Interviewer: The target is a hemerythrin-like domain-containing protein from Bacillota: MYCYTHVNQFTCVFNELQLWTHISEDHPNFFKRVAKLSGINLPKPVIDNLTNIHMMFSKLHNDVMYLKRIVNSNPALYARNIANVRRLIDEFILHDKHALSFYPQLLRYGRGNAAWQELVKHIIDEQNFMLELFTNLRQQIR

The starting minibinder is: RRRRRRRRRRMSFRVMIYFFRHFARKNPRNPRFVRLFQAAENDGSLDDAEAFIKAIERSANTPRARAIAEILRLLLAEAREEERQ

Designer: Every structure and outcome here comes from computational prediction, not laboratory measurement.

Interviewer: The first round gives the binder p.Tyr18Glu, p.Phe19Ile and p.Leu75Ile. What happens?

Designer: In the binder's first helix, Tyr18 rests against target His27, Phe30, Leu119 and Ile123 and hydrogen-bonds to Glu126, while Phe19 meets target Leu119. Leu75, in its fourth helix, touches target Leu37. The variant ranks far worse and is dropped. It has no reliable placement. Putting a carboxylate among hydrophobic residues and near another acid is plausibly costly, but any of the three mutations could contribute.

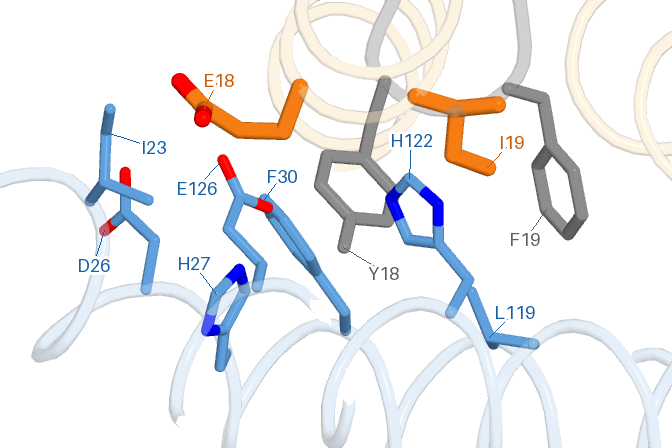
Mutations p.Tyr18Glu and p.Phe19Ile near target Phe30, Leu119 and Glu126, with old side chains gray, new ones orange and target residues blue. Each close-up shows one of several predicted models, with close polar atoms joined by dashes; the text follows the consensus of the predictions, so the two can differ.

Interviewer: What about p.Ser12Tyr with p.Arg14Asn?

Designer: Both sit in the first helix, where Ser12 hydrogen-bonds to target Arg33, and Arg14 forms a salt bridge with target Asp26 while leaning on Phe30. The pair is predicted to diminish binding sharply. No dependable arrangement emerges, perhaps because two polar anchors change at once.

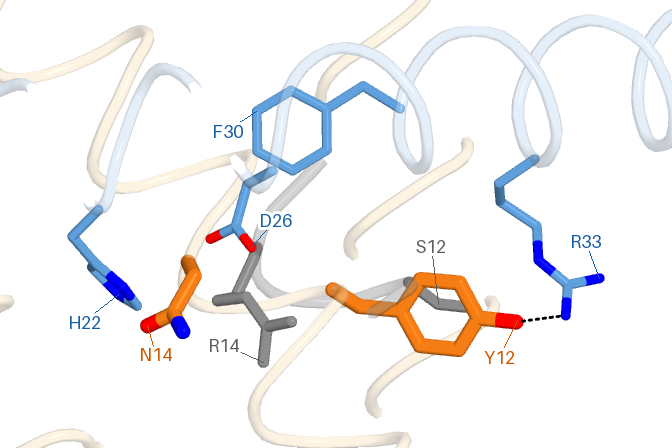
Mutations p.Ser12Tyr and p.Arg14Asn near target Asp26, Phe30 and Arg33.

Interviewer: And p.Arg14Glu with p.Leu75Tyr?

Designer: These replace the binder's partners for target Asp26 and Leu37. The variant comes out far behind in the prediction, with its position uncertain. Glutamate could repel Asp26 and tyrosine could crowd Leu37, but this round cannot separate the two.

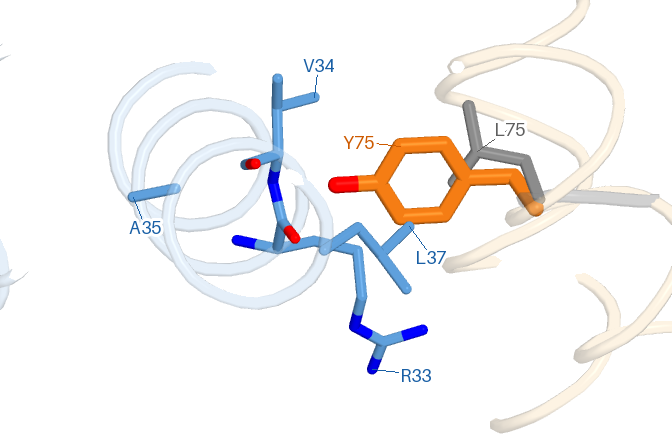
Mutation p.Leu75Tyr, overlaid on the earlier pose, near target Arg33, Val34 and Leu37.

Interviewer: How does p.Tyr18Arg fare alone?

Designer: Tyr18 links the hydrophobic patch around target Phe30 to Glu126. Arginine ranks worse. It reaches target His22 and Asp26 while still touching Phe30, the binder shifts, and binder Met11 loses its contacts. The new salt bridge to Asp26 apparently fails to repay the lost packing.

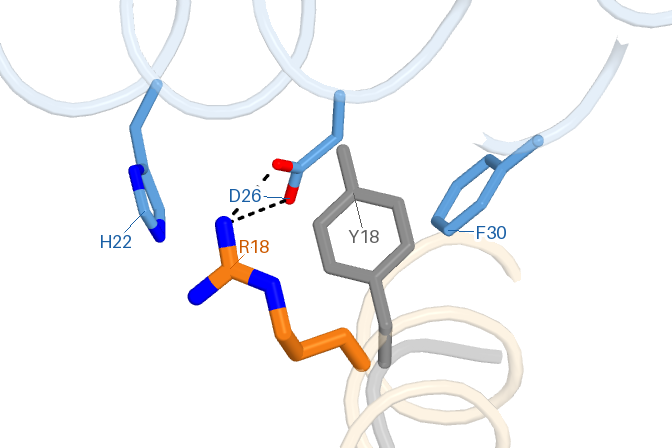
Mutation p.Tyr18Arg, with the binders superimposed, near target His22, Asp26 and Phe30.

Interviewer: What does p.Leu74Phe do?

Designer: Leu74, in the fourth helix, lies against target Leu37. The mutation is predicted to destabilize the complex greatly, so the starting design still stands. Phenylalanine touches the same residue, and the contacts alone don't explain the drop. Its rigid ring may fit poorly.

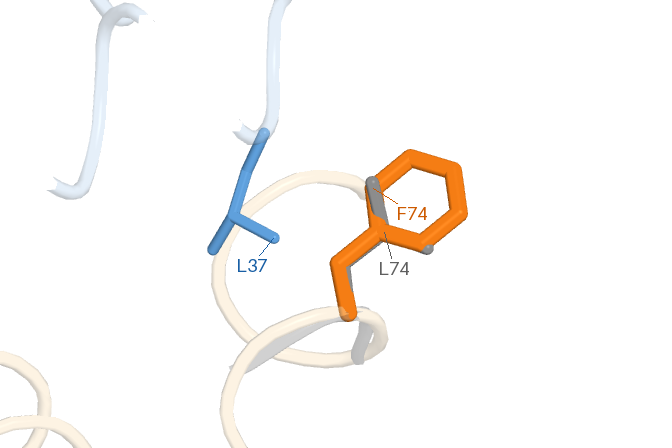
Mutation p.Leu74Phe beside target Leu37.

Interviewer: What about p.Arg14Lys together with p.His22Ile?

Designer: Arg14 pairs with target Asp26, and the binder's His22, farther along the first helix, meets target His122. This combination ranks better and becomes the best design so far. Lysine keeps the salt bridge and the contact with target Phe30, and isoleucine still meets His122. With the partners unchanged, a subtler improvement in fit is possible, though neither mutation can take sole credit.

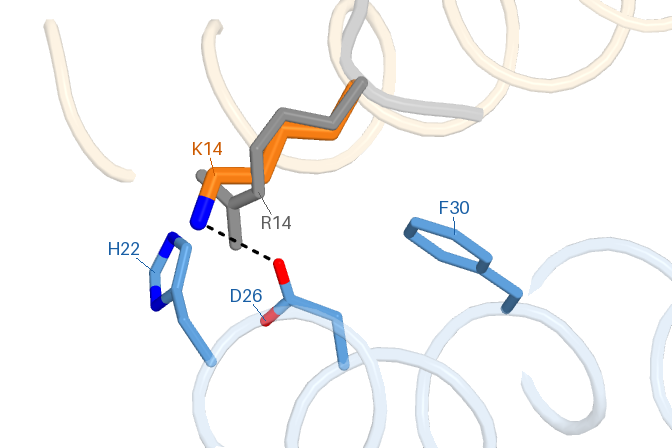
Mutation p.Arg14Lys near target His22, Asp26 and Phe30.

Interviewer: On that background, how does p.Tyr18Trp do?

Designer: Here Tyr18 hydrogen-bonds to target His27 and Glu126, amid Phe30, Leu119, His122 and Ile123. Tryptophan comes out behind in the prediction. It retains a bond to Glu126 but loses His27, and binder Phe19 loses a contact with target Val34. The larger ring may be harder to accommodate.

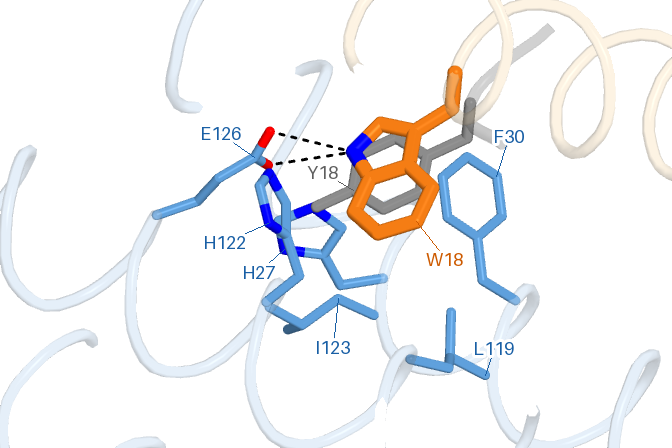
Mutation p.Tyr18Trp near target His27, Phe30 and Glu126.

Interviewer: And p.Arg64Thr?

Designer: Arg64, in the fourth helix, forms a salt bridge with target Glu118. Threonine is predicted to boost binding and is carried forward. It only grazes target Ala114 and Glu118, and binder Tyr18 loses its hydrogen bond to target His27 and its contact with His122, so the contacts offer no clear reason. Possibly holding a long arginine in place costs more than its salt bridge returns.

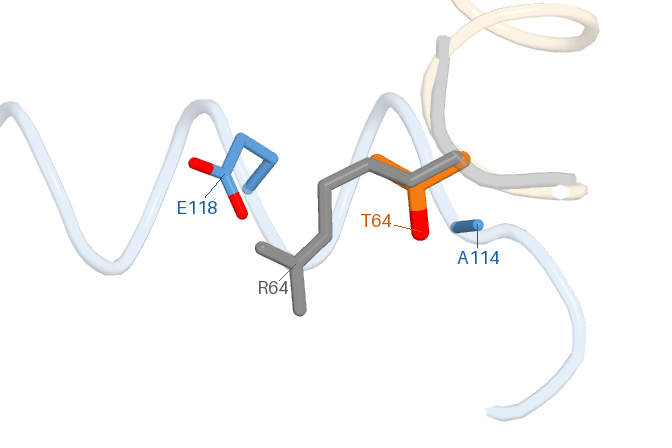
Mutation p.Arg64Thr near target Ala114 and Glu118.

Interviewer: What happens with p.Tyr18Asn?

Designer: The tyrosine now covers target Phe30, Leu119 and Ile123 and bonds to Glu126. Asparagine ranks worse. It reaches only Phe30, while binder Ile71 and Leu74 lose target Ser38 and Leu37, respectively. A short, polar amide probably covers this hydrophobic patch poorly.

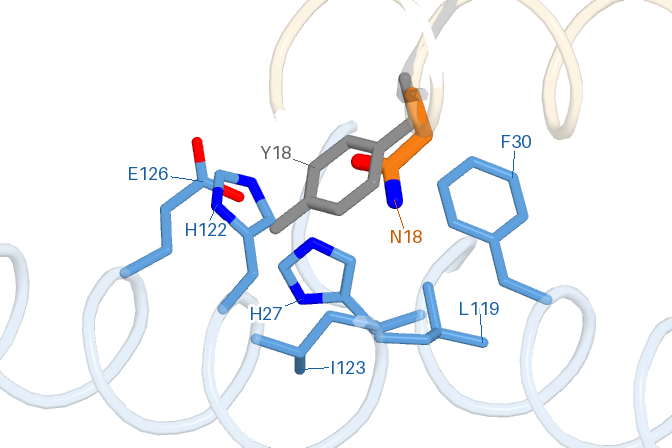
Mutation p.Tyr18Asn near target Phe30, Leu119 and Ile123.

Interviewer: How about p.Val15Gln, p.Tyr18Phe and p.Phe19Val together?

Designer: Val15 sits against target Phe30, Tyr18 on the same patch, and Phe19 against target Val34 and Leu119. A large loss of binding is predicted. The binder moves, bringing Phe18 onto target Leu19 and Ile23, leaving Gln15 and Val19 scarcely in contact, and breaking the polar links of Ser12 and Lys14. Changing this much of the hydrophobic face likely unseats the helix.

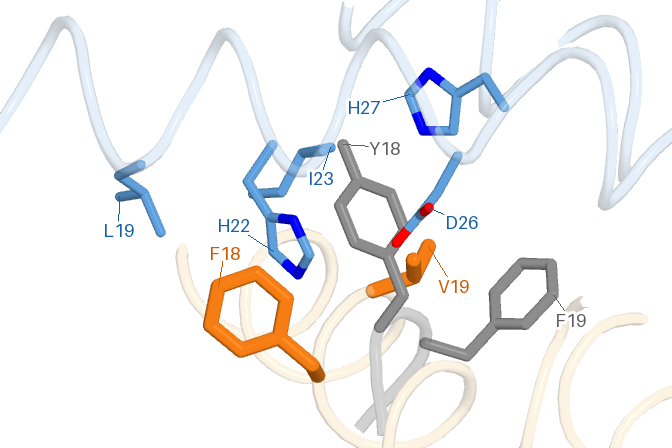
Mutations p.Tyr18Phe and p.Phe19Val, with the binders superimposed, near target Leu19, Ile23 and His27.

Interviewer: What does p.Met11Leu do?

Designer: Met11, early in the first helix, touches target Asn29, Phe30 and Arg33. The variant ranks about the same, so methionine stays. Leucine meets the same residues, suggesting that either hydrophobic side chain can serve.

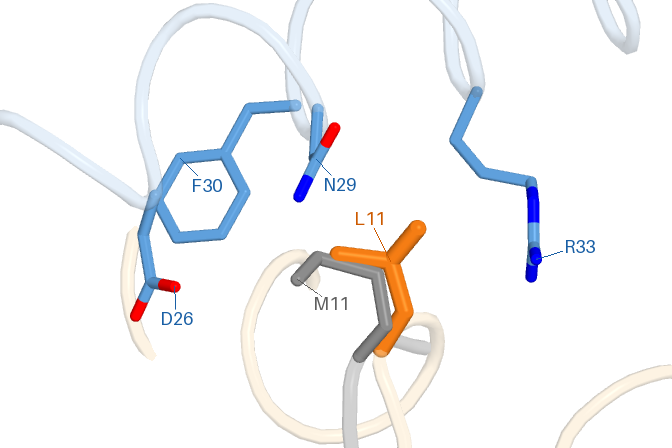
Mutation p.Met11Leu near target Asn29, Phe30 and Arg33.

Interviewer: And p.Tyr18Thr with p.Lys26Asp and p.Ala67Lys?

Designer: Tyr18 occupies its usual patch, Lys26 in the same helix pairs with target Glu118, and Ala67 in the fourth brushes target Ala114 and Ala115. The prediction is essentially level, and none is kept. Thr18 makes little contact and Asp26 faces a like charge, but Lys67 settles against target Asn113 and Ala115, and binder Phe19 also gains Ala115. Those gains may offset the losses, so a ring at position 18 is not always required.

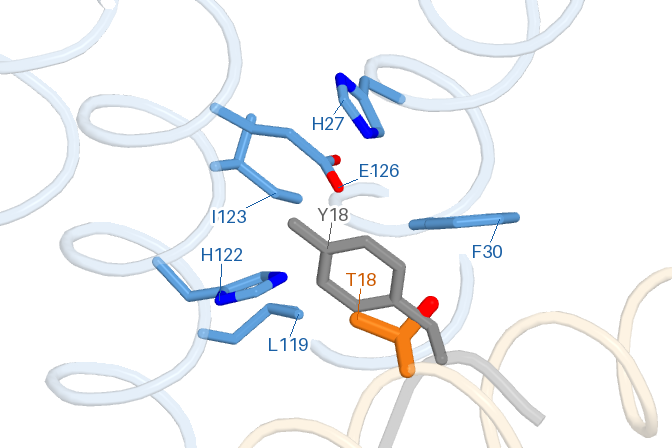
Mutation p.Tyr18Thr near target Phe30, Leu119 and His122.

Interviewer: How does p.Lys14Ile fare?

Designer: Lys14 pairs with target Asp26 and lies along Phe30. Isoleucine is predicted to destabilize the complex. It keeps Phe30 but cannot form the salt bridge, which suggests the positive charge matters.

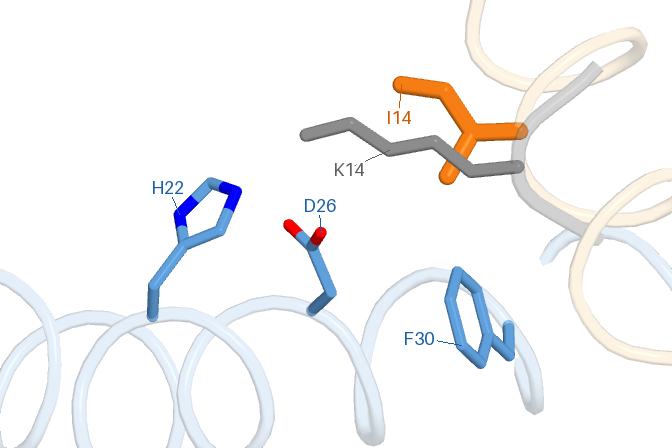
Mutation p.Lys14Ile near target Asp26 and Phe30.

Interviewer: What about p.Met11Leu, p.Phe19Leu and p.Glu78Ser?

Designer: Met11 lies by target Phe30, and Phe19 by target Val34 and Leu119. Glu78, in the fourth helix, pairs with target Arg33 and touches Leu37. The ranking hardly moves, and the set is left behind. Leu11 preserves methionine's contacts, Leu19 only skims Leu119, and Ser78 hydrogen-bonds to Arg33. Binder Tyr18 regains target His27 and His122, perhaps compensating.

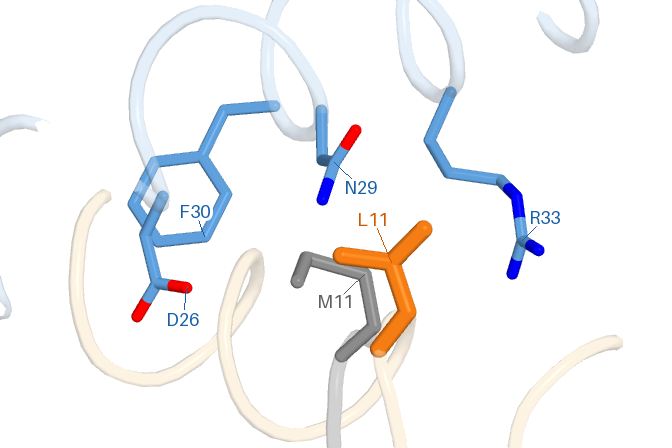
Mutation p.Met11Leu beside target Asp26, Asn29, Phe30 and Arg33.

Interviewer: And p.Lys14Glu alone?

Designer: This reverses the charge of the binder's partner for target Asp26. It ranks worse. Glutamate, like isoleucine, keeps target Phe30 without the salt bridge, again pointing to a preference for a positive side chain.

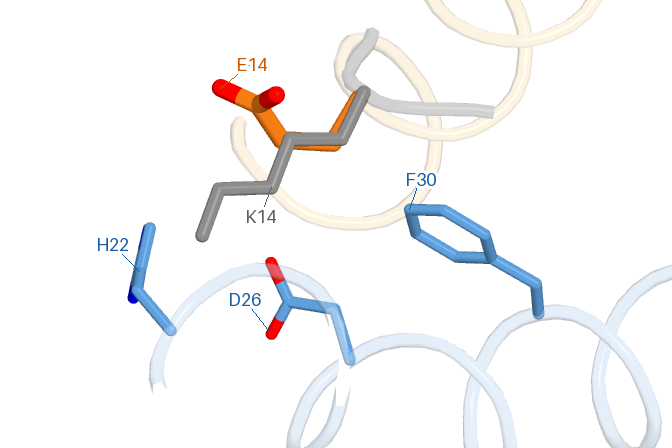
Mutation p.Lys14Glu near target Asp26 and Phe30.

Interviewer: What comes of p.Arg9Tyr with p.Tyr18Phe?

Designer: Arg9 is in a loop with no lasting target contact, while Tyr18 offers its hydroxyl to target Glu126. Predicted binding is about unchanged, and neither is adopted. Tyr9 also finds no steady partner. Phe18 lacks the hydrogen bond but covers target Phe30, Leu119, His122 and Ile123, so the hydroxyl appears dispensable.

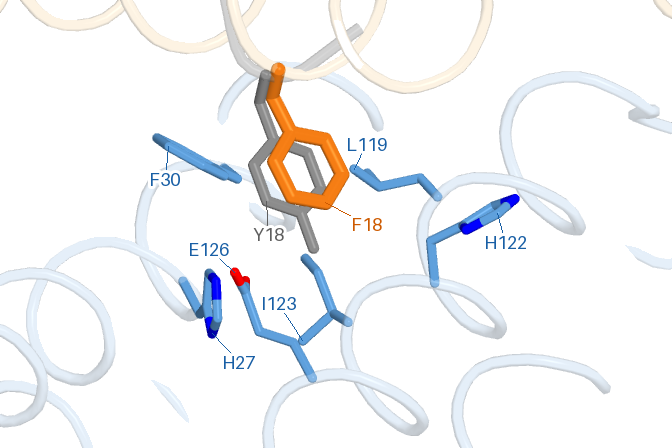
Mutation p.Tyr18Phe near target Phe30, His122 and Glu126.

Interviewer: And p.Met11Leu and p.Tyr18Phe with p.Leu74Gln?

Designer: Met11 and Tyr18 both touch target Phe30, and Leu74 touches target Leu37. This draws roughly level with the best design so far, without replacing it. Leu11 and Phe18 pack as they did in the other level rounds, and Gln74 still meets Leu37. Since glutamine is tolerated here, phenylalanine's trouble at position 74 may lie in its shape.

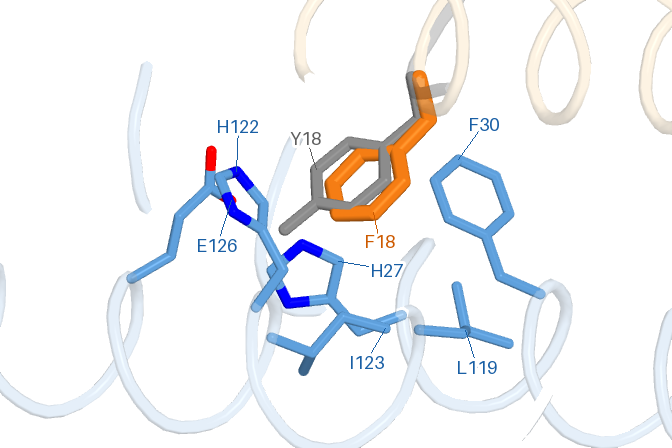
Mutation p.Tyr18Phe beside target Phe30, Leu119 and Ile123.

Interviewer: What does p.Phe13Ala do?

Designer: Phe13 is in the first helix but has no consistent contact with the target. The prediction barely changes, and phenylalanine stays. Alanine has no steady contact either, so this position probably lies outside the interface.

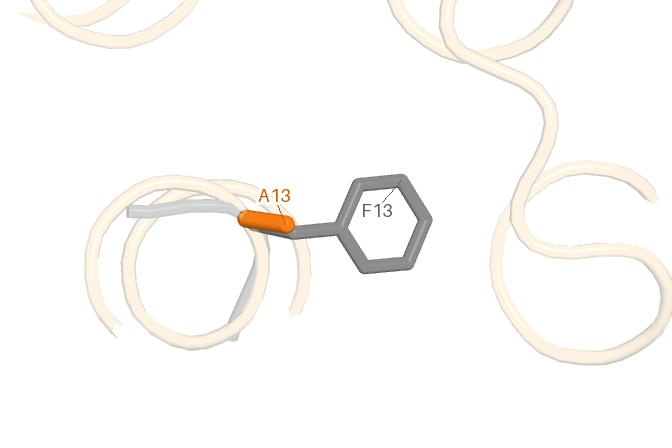
Mutation p.Phe13Ala, with no target residue near enough to draw.

Interviewer: How about p.Arg32Glu, p.Ile71Leu and p.Glu78Ser?

Designer: Arg32, in the binder's second helix, has no regular target partner. In the fourth, Ile71 touches target Ser38, and Glu78 engages target Arg33 and Leu37. The trio comes out ahead in the prediction and is kept. Leu71 now lies against target Val34 and Ala115, although binder Phe19 gives up Val34. Ser78 retains only Leu37, and Glu32 stays unengaged. Leucine's more hydrophobic surroundings may help, but its effect is not isolated.

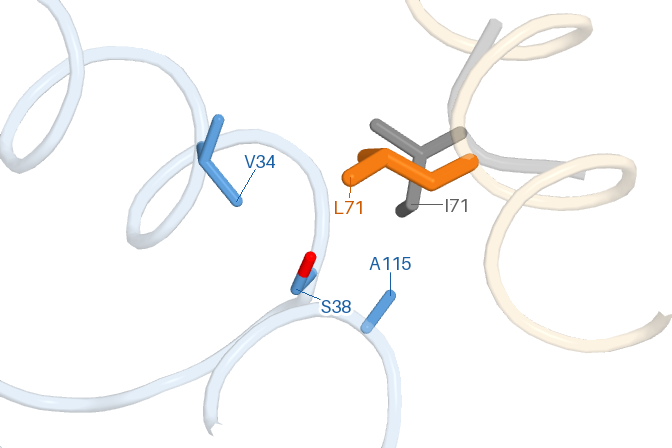
Mutation p.Ile71Leu near target Val34, Ser38 and Ala115.

Interviewer: Which design is best overall?

Designer: That one, carrying p.Arg14Lys, p.His22Ile, p.Arg32Glu, p.Arg64Thr, p.Ile71Leu and p.Glu78Ser. It ranks far better than the start, with a confidently predicted interface. Its sequence is: RRRRRRRRRRMSFKVMIYFFRIFARKNPRNPEFVRLFQAAENDGSLDDAEAFIKAIERSANTPTARAIAELLRLLLASAREEERQ

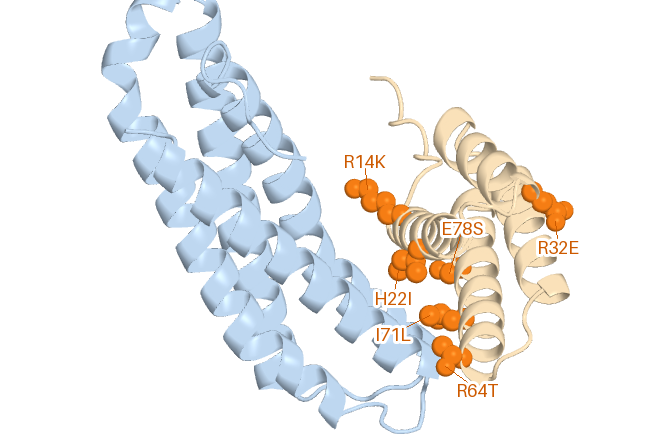
The whole final complex, with the target pale blue, the binder pale orange and side chains that differ from the start as orange spheres.

Interviewer: What does this target want from a binder?

Designer: The predictions favor two helices presenting a largely hydrophobic face with polar anchors. On the first, Met11, Val15, Tyr18, Phe19 and Ile22 cover target Phe30, Leu119, His122 and Ile123. Position 14 does best with a positive charge for target Asp26, while binder Ser12 and Lys26 meet target Arg33 and Glu118. Leucine serves at 11, and tyrosine or phenylalanine suits 18.

On the fourth helix, they favor aliphatic side chains at 68, 71, 74 and 75, against target Val34, Leu37 and Ala115. Threonine ranks above arginine at 64, and serine is accepted at 78, so not every salt bridge needs preserving.

They disfavor removing the positive charge at 14, placing arginine, asparagine or tryptophan at 18, putting phenylalanine at 74, and introducing a polar residue into the hydrophobic center while also shrinking Phe19.